Engineer: The target is the RNA 2',3'-cyclic phosphodiesterase of Candidatus Naiadarchaeales: MRTFIAVELSEEQKNKLLELQQAIKKVGMQAKFVEKENIHITLKFLGEIEQKDLDIIKDSIEEAVQGIKSFQISIKGVGAFPSLARPRVIWADVEDGKDELIELANRIDEKVVLREFDKKPFSPHITVARLKTPKHIAALAEIERDYEEFEFGKITVSEVKIKESELTPKGPIYRDLIFFGLE

The starting design is a 66-residue minibinder: MSLEEKFEEKFDEFENGGDIDIELFYEMDDILEKLEKEGDSEAVDLFWYLLDEIADELITRGYFSF

Modelled complex:
């Protein structure tokens, strides 16, 4: 099963991110927009794993989150991957609570040992849109500037999830497998 | 090797914990663009979502700019 470790956003934050999606749509960019229910922050991609690996990973995450108190994050600002000049992904940034989120992700990465890991560091983000063609690049630069100081809201991070991803021709379907509470 | 096989081989490198970088993303993106011109829309849609997973991992590792 394909899996990843994630934290969720609030309904309020998701609704504001949908407003960003509408702004992108209005400028005529051809995009696949992330479904509201699929909006999240990925802490670690696990890839294809078996049930026996999931049981081991569960124990490792329980150890990783032990003693970590719930903390607040804020979502603010917009970026693009690979760049604003060649955009394939539009994402929102984490501002407040970023260091706490990085520490959480790093503890998970240290405890969840699968194969050789890629290079660090961890950088949190929220994917909102995936672009098929890099059209209307000047309009994207304006959106980035307009949203530079825009607040998508705050949320208390109080749990971590293991999610399954099923890839279909119509897109990914996510399912929650396991929940881990913070203090 | 076919374009489909080349794409699948590079994705398998990612899934097996190989190093990924922006160059791998561009190579796979170029393959996908060529496949799209050949007109197999269902395979292209699936490969597009596989490339999205690589993009998400690269962003998570800090391979991005503003």
């Amino acid at each position: 099963m394909r899996t990843f470790i994630a934290v969720e956003l609030s309904e309020e934050q998701k609704n504001k991110l949908l407003e960003l999606q509408q702004a992108i749509k209005k400028v005529g960019m051809q995009a696949k927009f992330v479904e509201k229910e699929n909006i999240h922050i990925t802490l670690k991609f696990l890839g294809e794993i078996e049930q026996k690996d999931l049981d081991i990973i569960k124990d490792s995450i329980e150890e990783a989150v032990q003693g970590i108190k719930s903390f607040q994050i804020s979502i603010k600002g917009v970026g693009a991957f690979p760049s604003l000049a060649r955009p394939r992904v539009i994402w929102a940034d984490v501002e407040d609570g970023k260091d706490e989120l990085i520490e959480l992700a790093n503890r998970i990465d240290e405890k969840v040992v699968l194969r050789e890991f890629d290079k660090k560091p961890f950088s949190p983000h929220i994917t909102v849109a995936r672009l098929k063609t890099p059209k209307h690049i000047a309009a994207l630069a304006e959106i980035e500037r307009d949203y530079e100081e825009f607040e998508f809201g705050k949320i208390t991070v109080s749990e971590v999830k293991i999610k399954e991803s099923e890839l279909t021709p119509k897109g990914p379907i996510y399912r929650d497998l396991i929940f881990f509470g913070l203090e | 090797m076919s374009l489909e096989e080349k794409f699948e081989e590079k994705f398998d490198e990612f899934e097996n914990g190989g190093d990924i970088d922006i160059e791998l993303f561009y190579e796979m993106d170029d393959i996908l663009e060529k496949l799209e011109k050949e007109g197999d829309s269902e395979a292209v849609d699936l490969f597009w979502y596989l490339l999205d997973e690589i993009a998400d991992e690269l962003i998570t590792r800090g391979y991005f700019s503003f």

How does it sit?

Analyst: Mainly on its second and third helices. Helix 2 covers the target's F81 and P82 and reaches R86 and R88. Helix 3 runs from the target's L167 to P172 stretch, past R130 and T127, to W91. All structures and binding effects here are computed predictions, and none is measured.

Engineer: The first step is L to E at position 46, in helix 3. The leucine rests against the target's L167, T168 and P169.

Analyst: That is predicted to be neutral, so the parent sequence, the best design so far, stays. Glutamate only grazes L167, which suggests the leucine's packing contributes little.

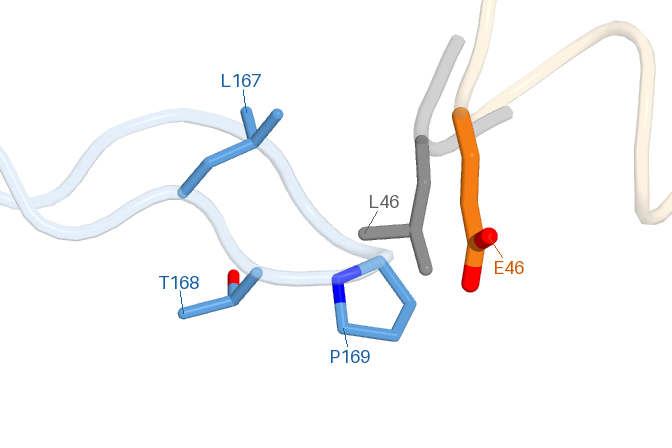
L to E at position 46 near the target's L167, T168 and P169, with the old side chain gray, the new one orange and target residues blue. Dashes in these pictures mark polar contacts in a single prediction; some don't hold up in repeat predictions, and the text doesn't count them.

Engineer: What about D to A at position 52? This helix 3 aspartate lies against the target's R130 and forms a salt bridge with it.

Analyst: The score is essentially unchanged, and the parent stays. Alanine still touches R130 without the charge pairing. New salt bridges, from binder D45 to target K132 and binder E57 to target R115, may compensate.

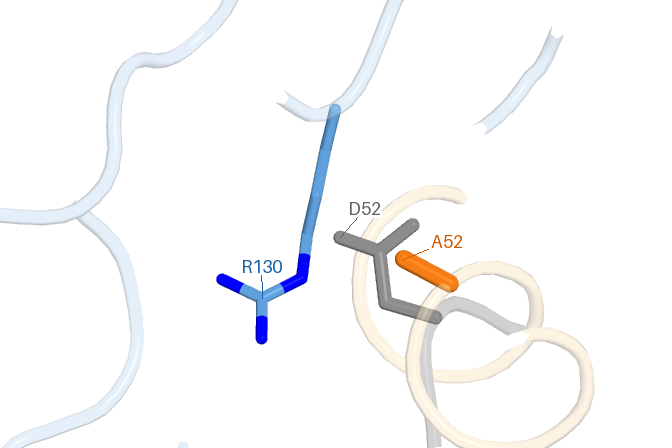
D to A at position 52, with the target's R130.

Engineer: Next is Y to F at position 26, in helix 2, where the tyrosine contacts the target's P82 and R86.

Analyst: It is computed to be favorable and becomes the parent sequence. Phenylalanine keeps both contacts and adds R88. Without the hydroxyl, the ring may settle better among the proline and the arginine side chains.

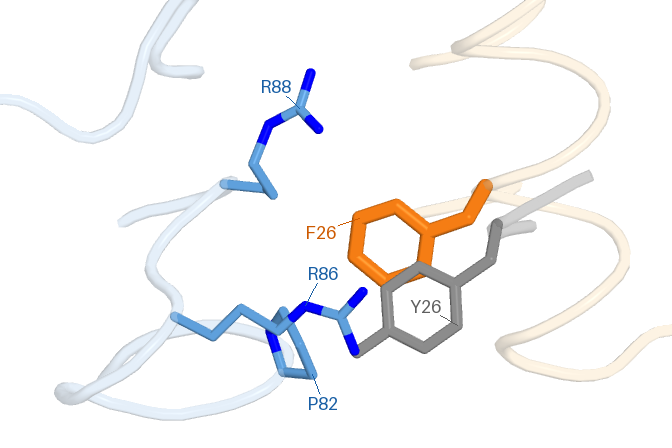
Y to F at position 26, with the target's P82, R86 and R88.

Engineer: And D to H at position 56? This helix 3 aspartate hydrogen-bonds to the target's T127.

Analyst: That is predicted to be strongly deleterious and is dropped. Histidine keeps the hydrogen bond and packs against T127, but binder D52 loses its salt bridge to target R130, and binder S65 its backbone bond to target P82. A bulkier side chain without negative charge probably unsettles the helix here.

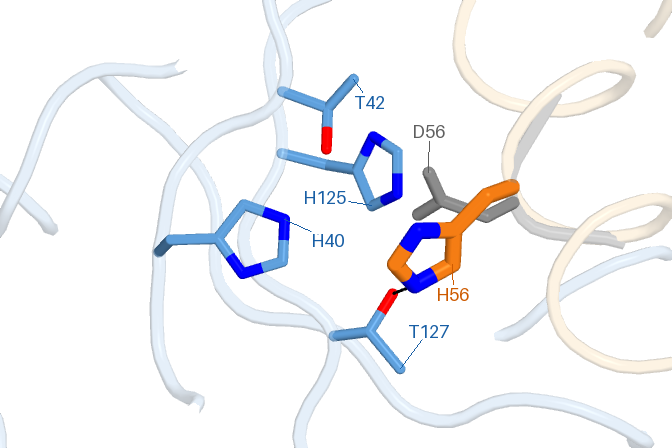
D to H at position 56, with the target's H40, T42, H125 and T127.

Engineer: Now Y to H at position 63, in the loop after helix 3. The tyrosine leans on the target's K120.

Analyst: This mutation is expected to help, and it is carried forward. Histidine leaves K120 and only brushes the target's F81, so the contacts do not explain the gain.

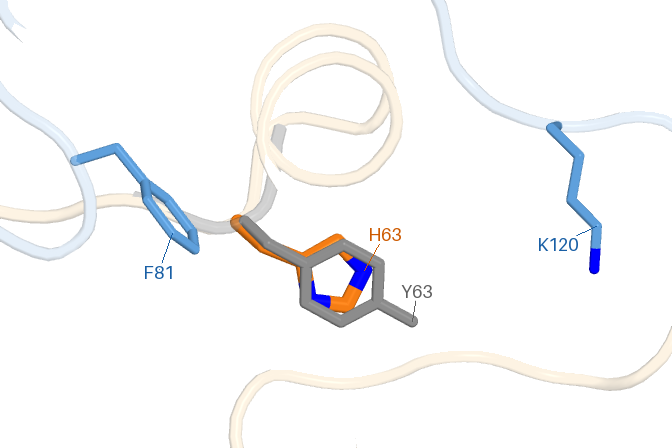
Y to H at position 63, with the target's F81 and K120.

Engineer: This step pairs D to E at position 29 with A to G at position 55. In helix 2, D29 makes a salt bridge to the target's R88; in helix 3, A55 touches the target's F81.

Analyst: The pair is superior by the score, and both enter the parent sequence. The longer glutamate keeps the bridge and also lies along R88, while glycine nearly loses F81. Binder Y49 gains a hydrogen bond to the backbone of target G171, and binder D52 a bridge to target K32. This step alone cannot divide the credit.

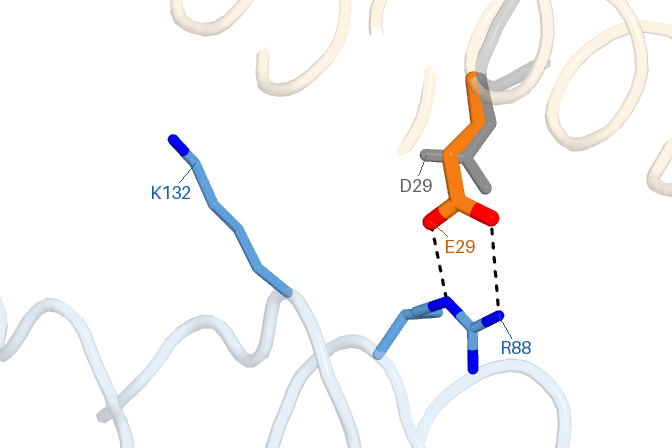
D to E at position 29, with the target's R88 and K132.

Engineer: What does G to A at position 55 do alone? The glycine has only marginal contact with the target's F81.

Analyst: It is predicted to be neutral, so glycine stays. The methyl group restores packing on F81 to no evident benefit, which points to E29 as the likely source of the previous gain.

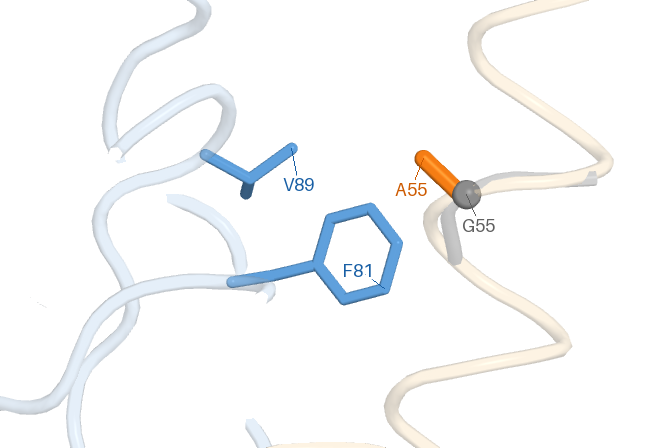
G to A at position 55, with the target's F81 and V89.

Engineer: Take L to F at position 46, with the leucine still on the target's L167, T168 and P169.

Analyst: The prediction hardly moves, and leucine remains. Phenylalanine contacts L167 and T168, but both it and binder E42 miss P169. Since an acid and an aromatic ring are both tolerated, the position seems permissive.

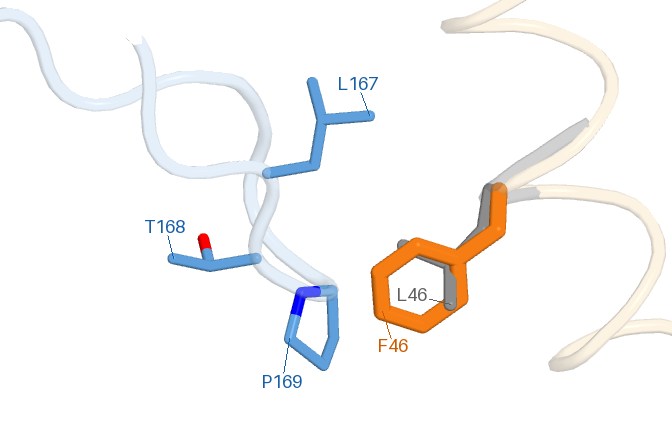
L to F at position 46, with the target's L167, T168 and P169.

Engineer: How about I to F at position 22? This helix 2 isoleucine sits on the target's F81 and P82.

Analyst: It is expected to hurt badly and is not kept. Phenylalanine holds F81 but loses P82. Distant contacts go too: binder E15 with target R115, Y49 with target L167, and F66 with target W91. The ring may fit poorly enough to shift the whole binder.

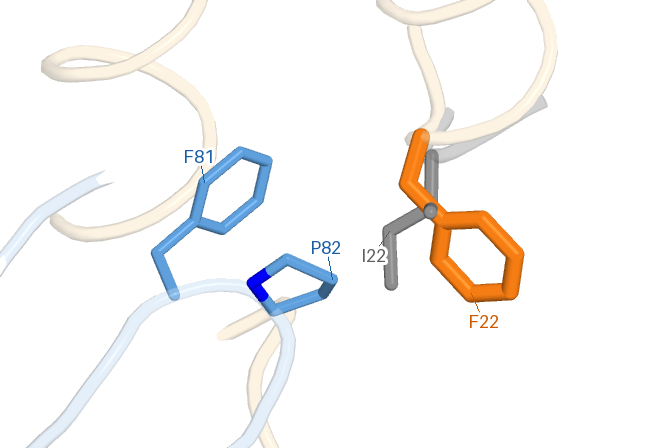
I to F at position 22, with the target's F81 and P82.

Engineer: Then E to T at position 42, in helix 3, where the glutamate meets the target's P169.

Analyst: The two are level by the score, so the parent stands. The shorter threonine scarcely reaches P169, suggesting that this contact is dispensable.

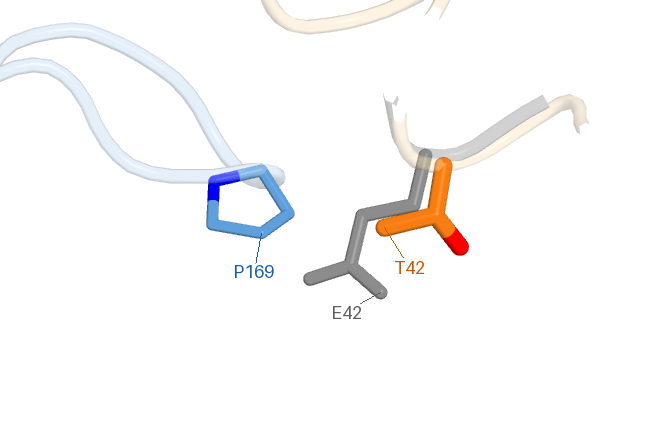
E to T at position 42, with the target's P169.

Engineer: What of F to W at position 26? The phenylalanine packs against the target's P82, R86 and R88.

Analyst: Tryptophan is computed to be unfavorable and is set aside. It touches the same three residues, so the contacts give no clear reason. Its larger ring system may simply fit less well.

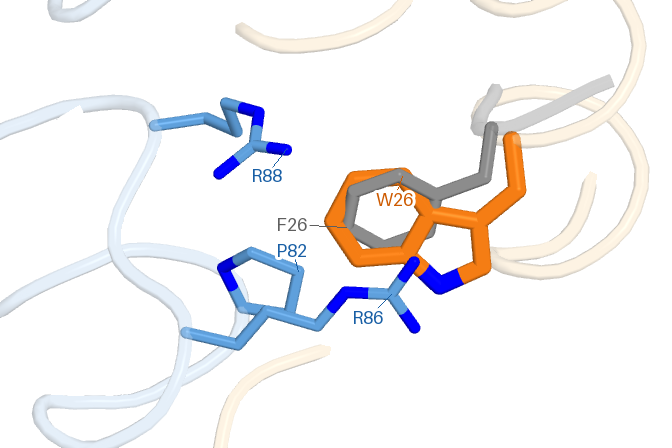
F to W at position 26, with the target's P82, R86 and R88.

Engineer: Next, D to P at position 45, in helix 3. In the parent, this aspartate just skims the target's P169.

Analyst: That is expected neither to help nor to hurt, and aspartate stays. Proline makes no consistent target contact, binder E42 and L46 come off P169, and binder Y49 comes off target K170. The tip of that target loop appears to matter little.

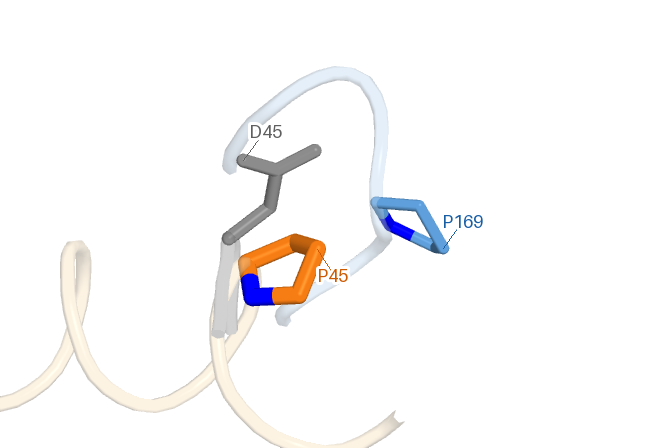
D to P at position 45, with the target's P169.

Engineer: Two loop mutations come together: D to P at position 40 and S to E at position 65. D40 has no lasting target contact, and S65 bonds backbone to backbone with the target's P82.

Analyst: Together they are predicted to be neutral, and neither is kept. Binder P40 also stays clear of the target. E65 retains the backbone bond, which needs no particular side chain, and adds contact with target S83, while binder F66 leaves target W91.

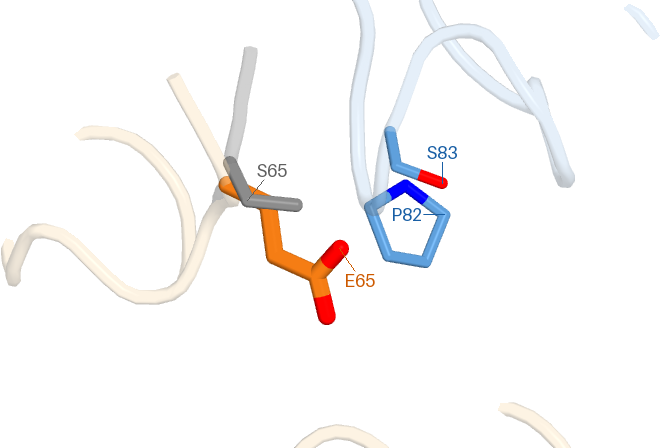
S to E at position 65, with the target's P82 and S83.

Engineer: And D to N at position 45 with G to A at position 55? The old residues lightly touch the target's P169 and F81, respectively.

Analyst: No real change is computed, so the parent holds. Asparagine still only skims P169, and alanine again packs on F81. Neither the charge at 45 nor the methyl at 55 seems important.

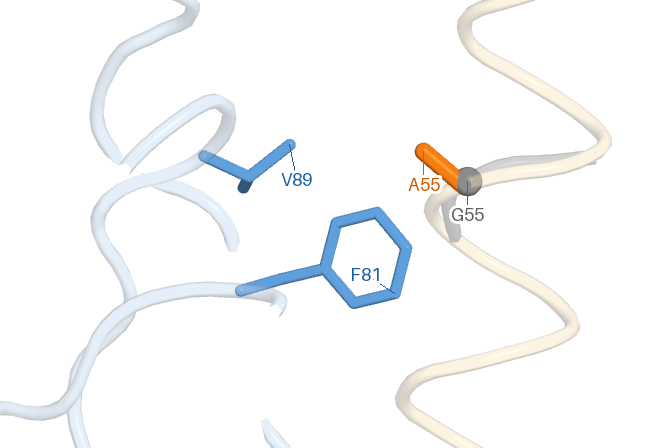
G to A at position 55, with the target's F81 and V89.

Engineer: What about F to M at position 66, the binder's last residue? Its ring rests on the target's W91.

Analyst: The score is about the same, and phenylalanine remains. Methionine makes glancing contacts with the target's V78, W91 and E144, so aromatic packing from this position looks optional.

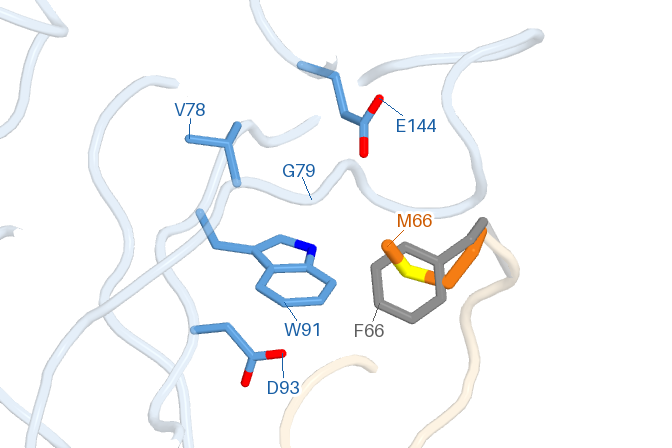
F to M at position 66, with the target's V78, G79, W91, D93 and E144.

Engineer: Now F to Y at position 25 with Y to T at position 49. F25, in helix 2, contacts the target's F81 and R88. Y49, in helix 3, covers the target's L167, K170, G171 and P172 and hydrogen-bonds to the G171 backbone.

Analyst: This combination is inferior by the score and is dropped. Y25 keeps both contacts. T49 retains L167 and G171 and bonds to the T168 backbone instead, but loses K170 and P172. Binder D52 also loses its bridge to target R130. Losing the broad ring at 49 is a plausible cause, though neither mutation is isolated.

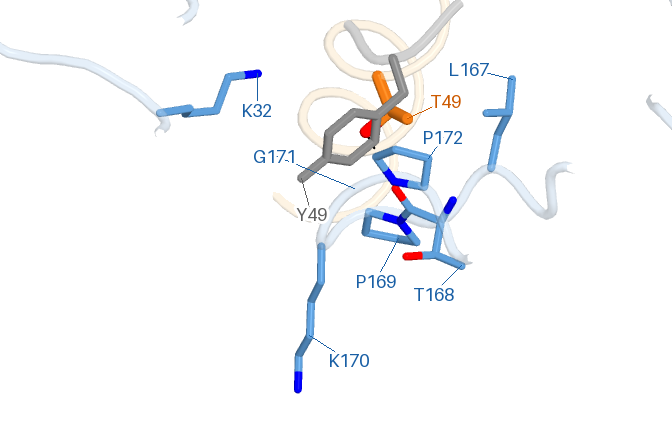
Y to T at position 49, with the target's K32 and L167 through P172.

Engineer: How does I to M at position 22 fare with S to E at position 65? I22 packs on the target's F81 and P82, and S65 has its backbone bond to P82.

Analyst: The pair is predicted to be deleterious, so the parent stays. Both new residues preserve those contacts. Because E65 is tolerated in the earlier pairing, suspicion falls on methionine, which may fit less snugly than branched isoleucine, but that is an inference.

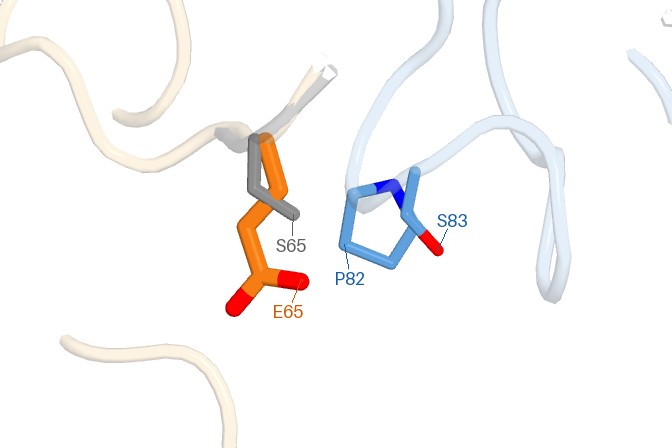
S to E at position 65, with the target's P82 and S83.

Engineer: And F to Y at position 26, where the ring lies against the target's P82, R86 and R88?

Analyst: Restoring tyrosine is expected to hurt, and phenylalanine stays. Tyrosine gains a hydrogen bond to R86 but loses R88, and binder F66 slips off target W91. The polar bond apparently does not repay the lost packing.

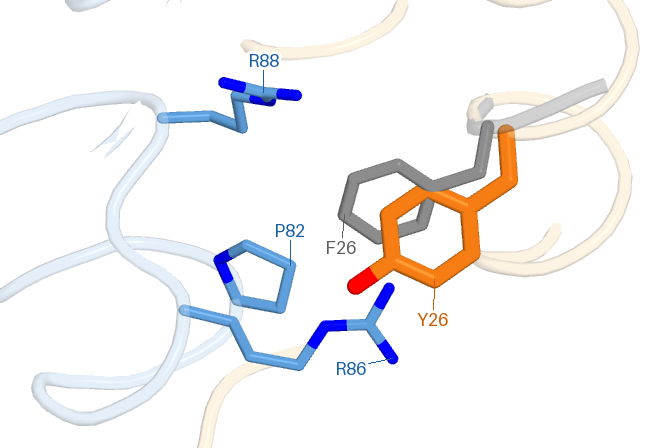
F to Y at position 26, with the target's P82, R86 and R88.

Engineer: Which design is best overall?

Analyst: The one carrying Y to F at position 26, D to E at position 29, A to G at position 55 and Y to H at position 63. It is far superior to the start by the score, with a confidently predicted interface.

Its sequence is: MSLEEKFEEKFDEFENGGDIDIELFFEMEDILEKLEKEGDSEAVDLFWYLLDEIGDELITRGHFSF

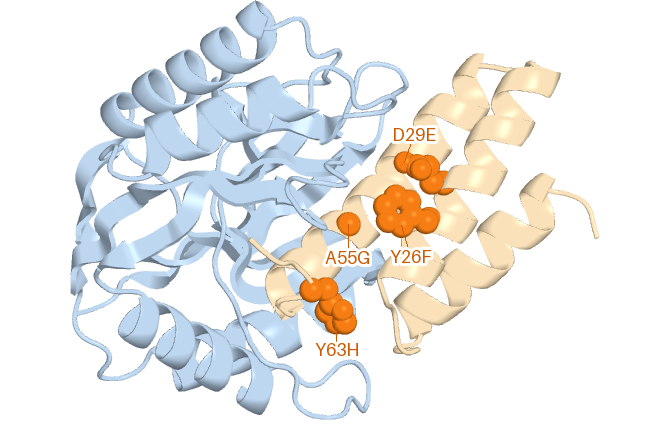
The final complex, with the target pale blue, the binder pale orange and side chains that differ from the start as orange spheres.

Engineer: So what does this target want from a binder?

Analyst: The predictions favor close nonpolar packing around the target's F81 and P82, with acids facing its arginines. On the binder, that means isoleucine at 22, phenylalanine at 26, glutamate at 29 for target R88, and aspartate at 56 by target T127 and R130. Histidine is preferred to tyrosine at 63 for unclear reasons, and F25 and Y49 are best kept, though they are only changed together.

Binder L58, I59 and F64 extend the packing over the target's F81 and W91, and E15 and E53 pair with target R2, but these go untested. Positions 40, 42, 45, 46, 52, 55, 65 and 66 tolerate the substitutions tried. The predictions argue most strongly against phenylalanine at 22 and histidine at 56, and also against tyrosine or tryptophan at 26 and possibly methionine at 22.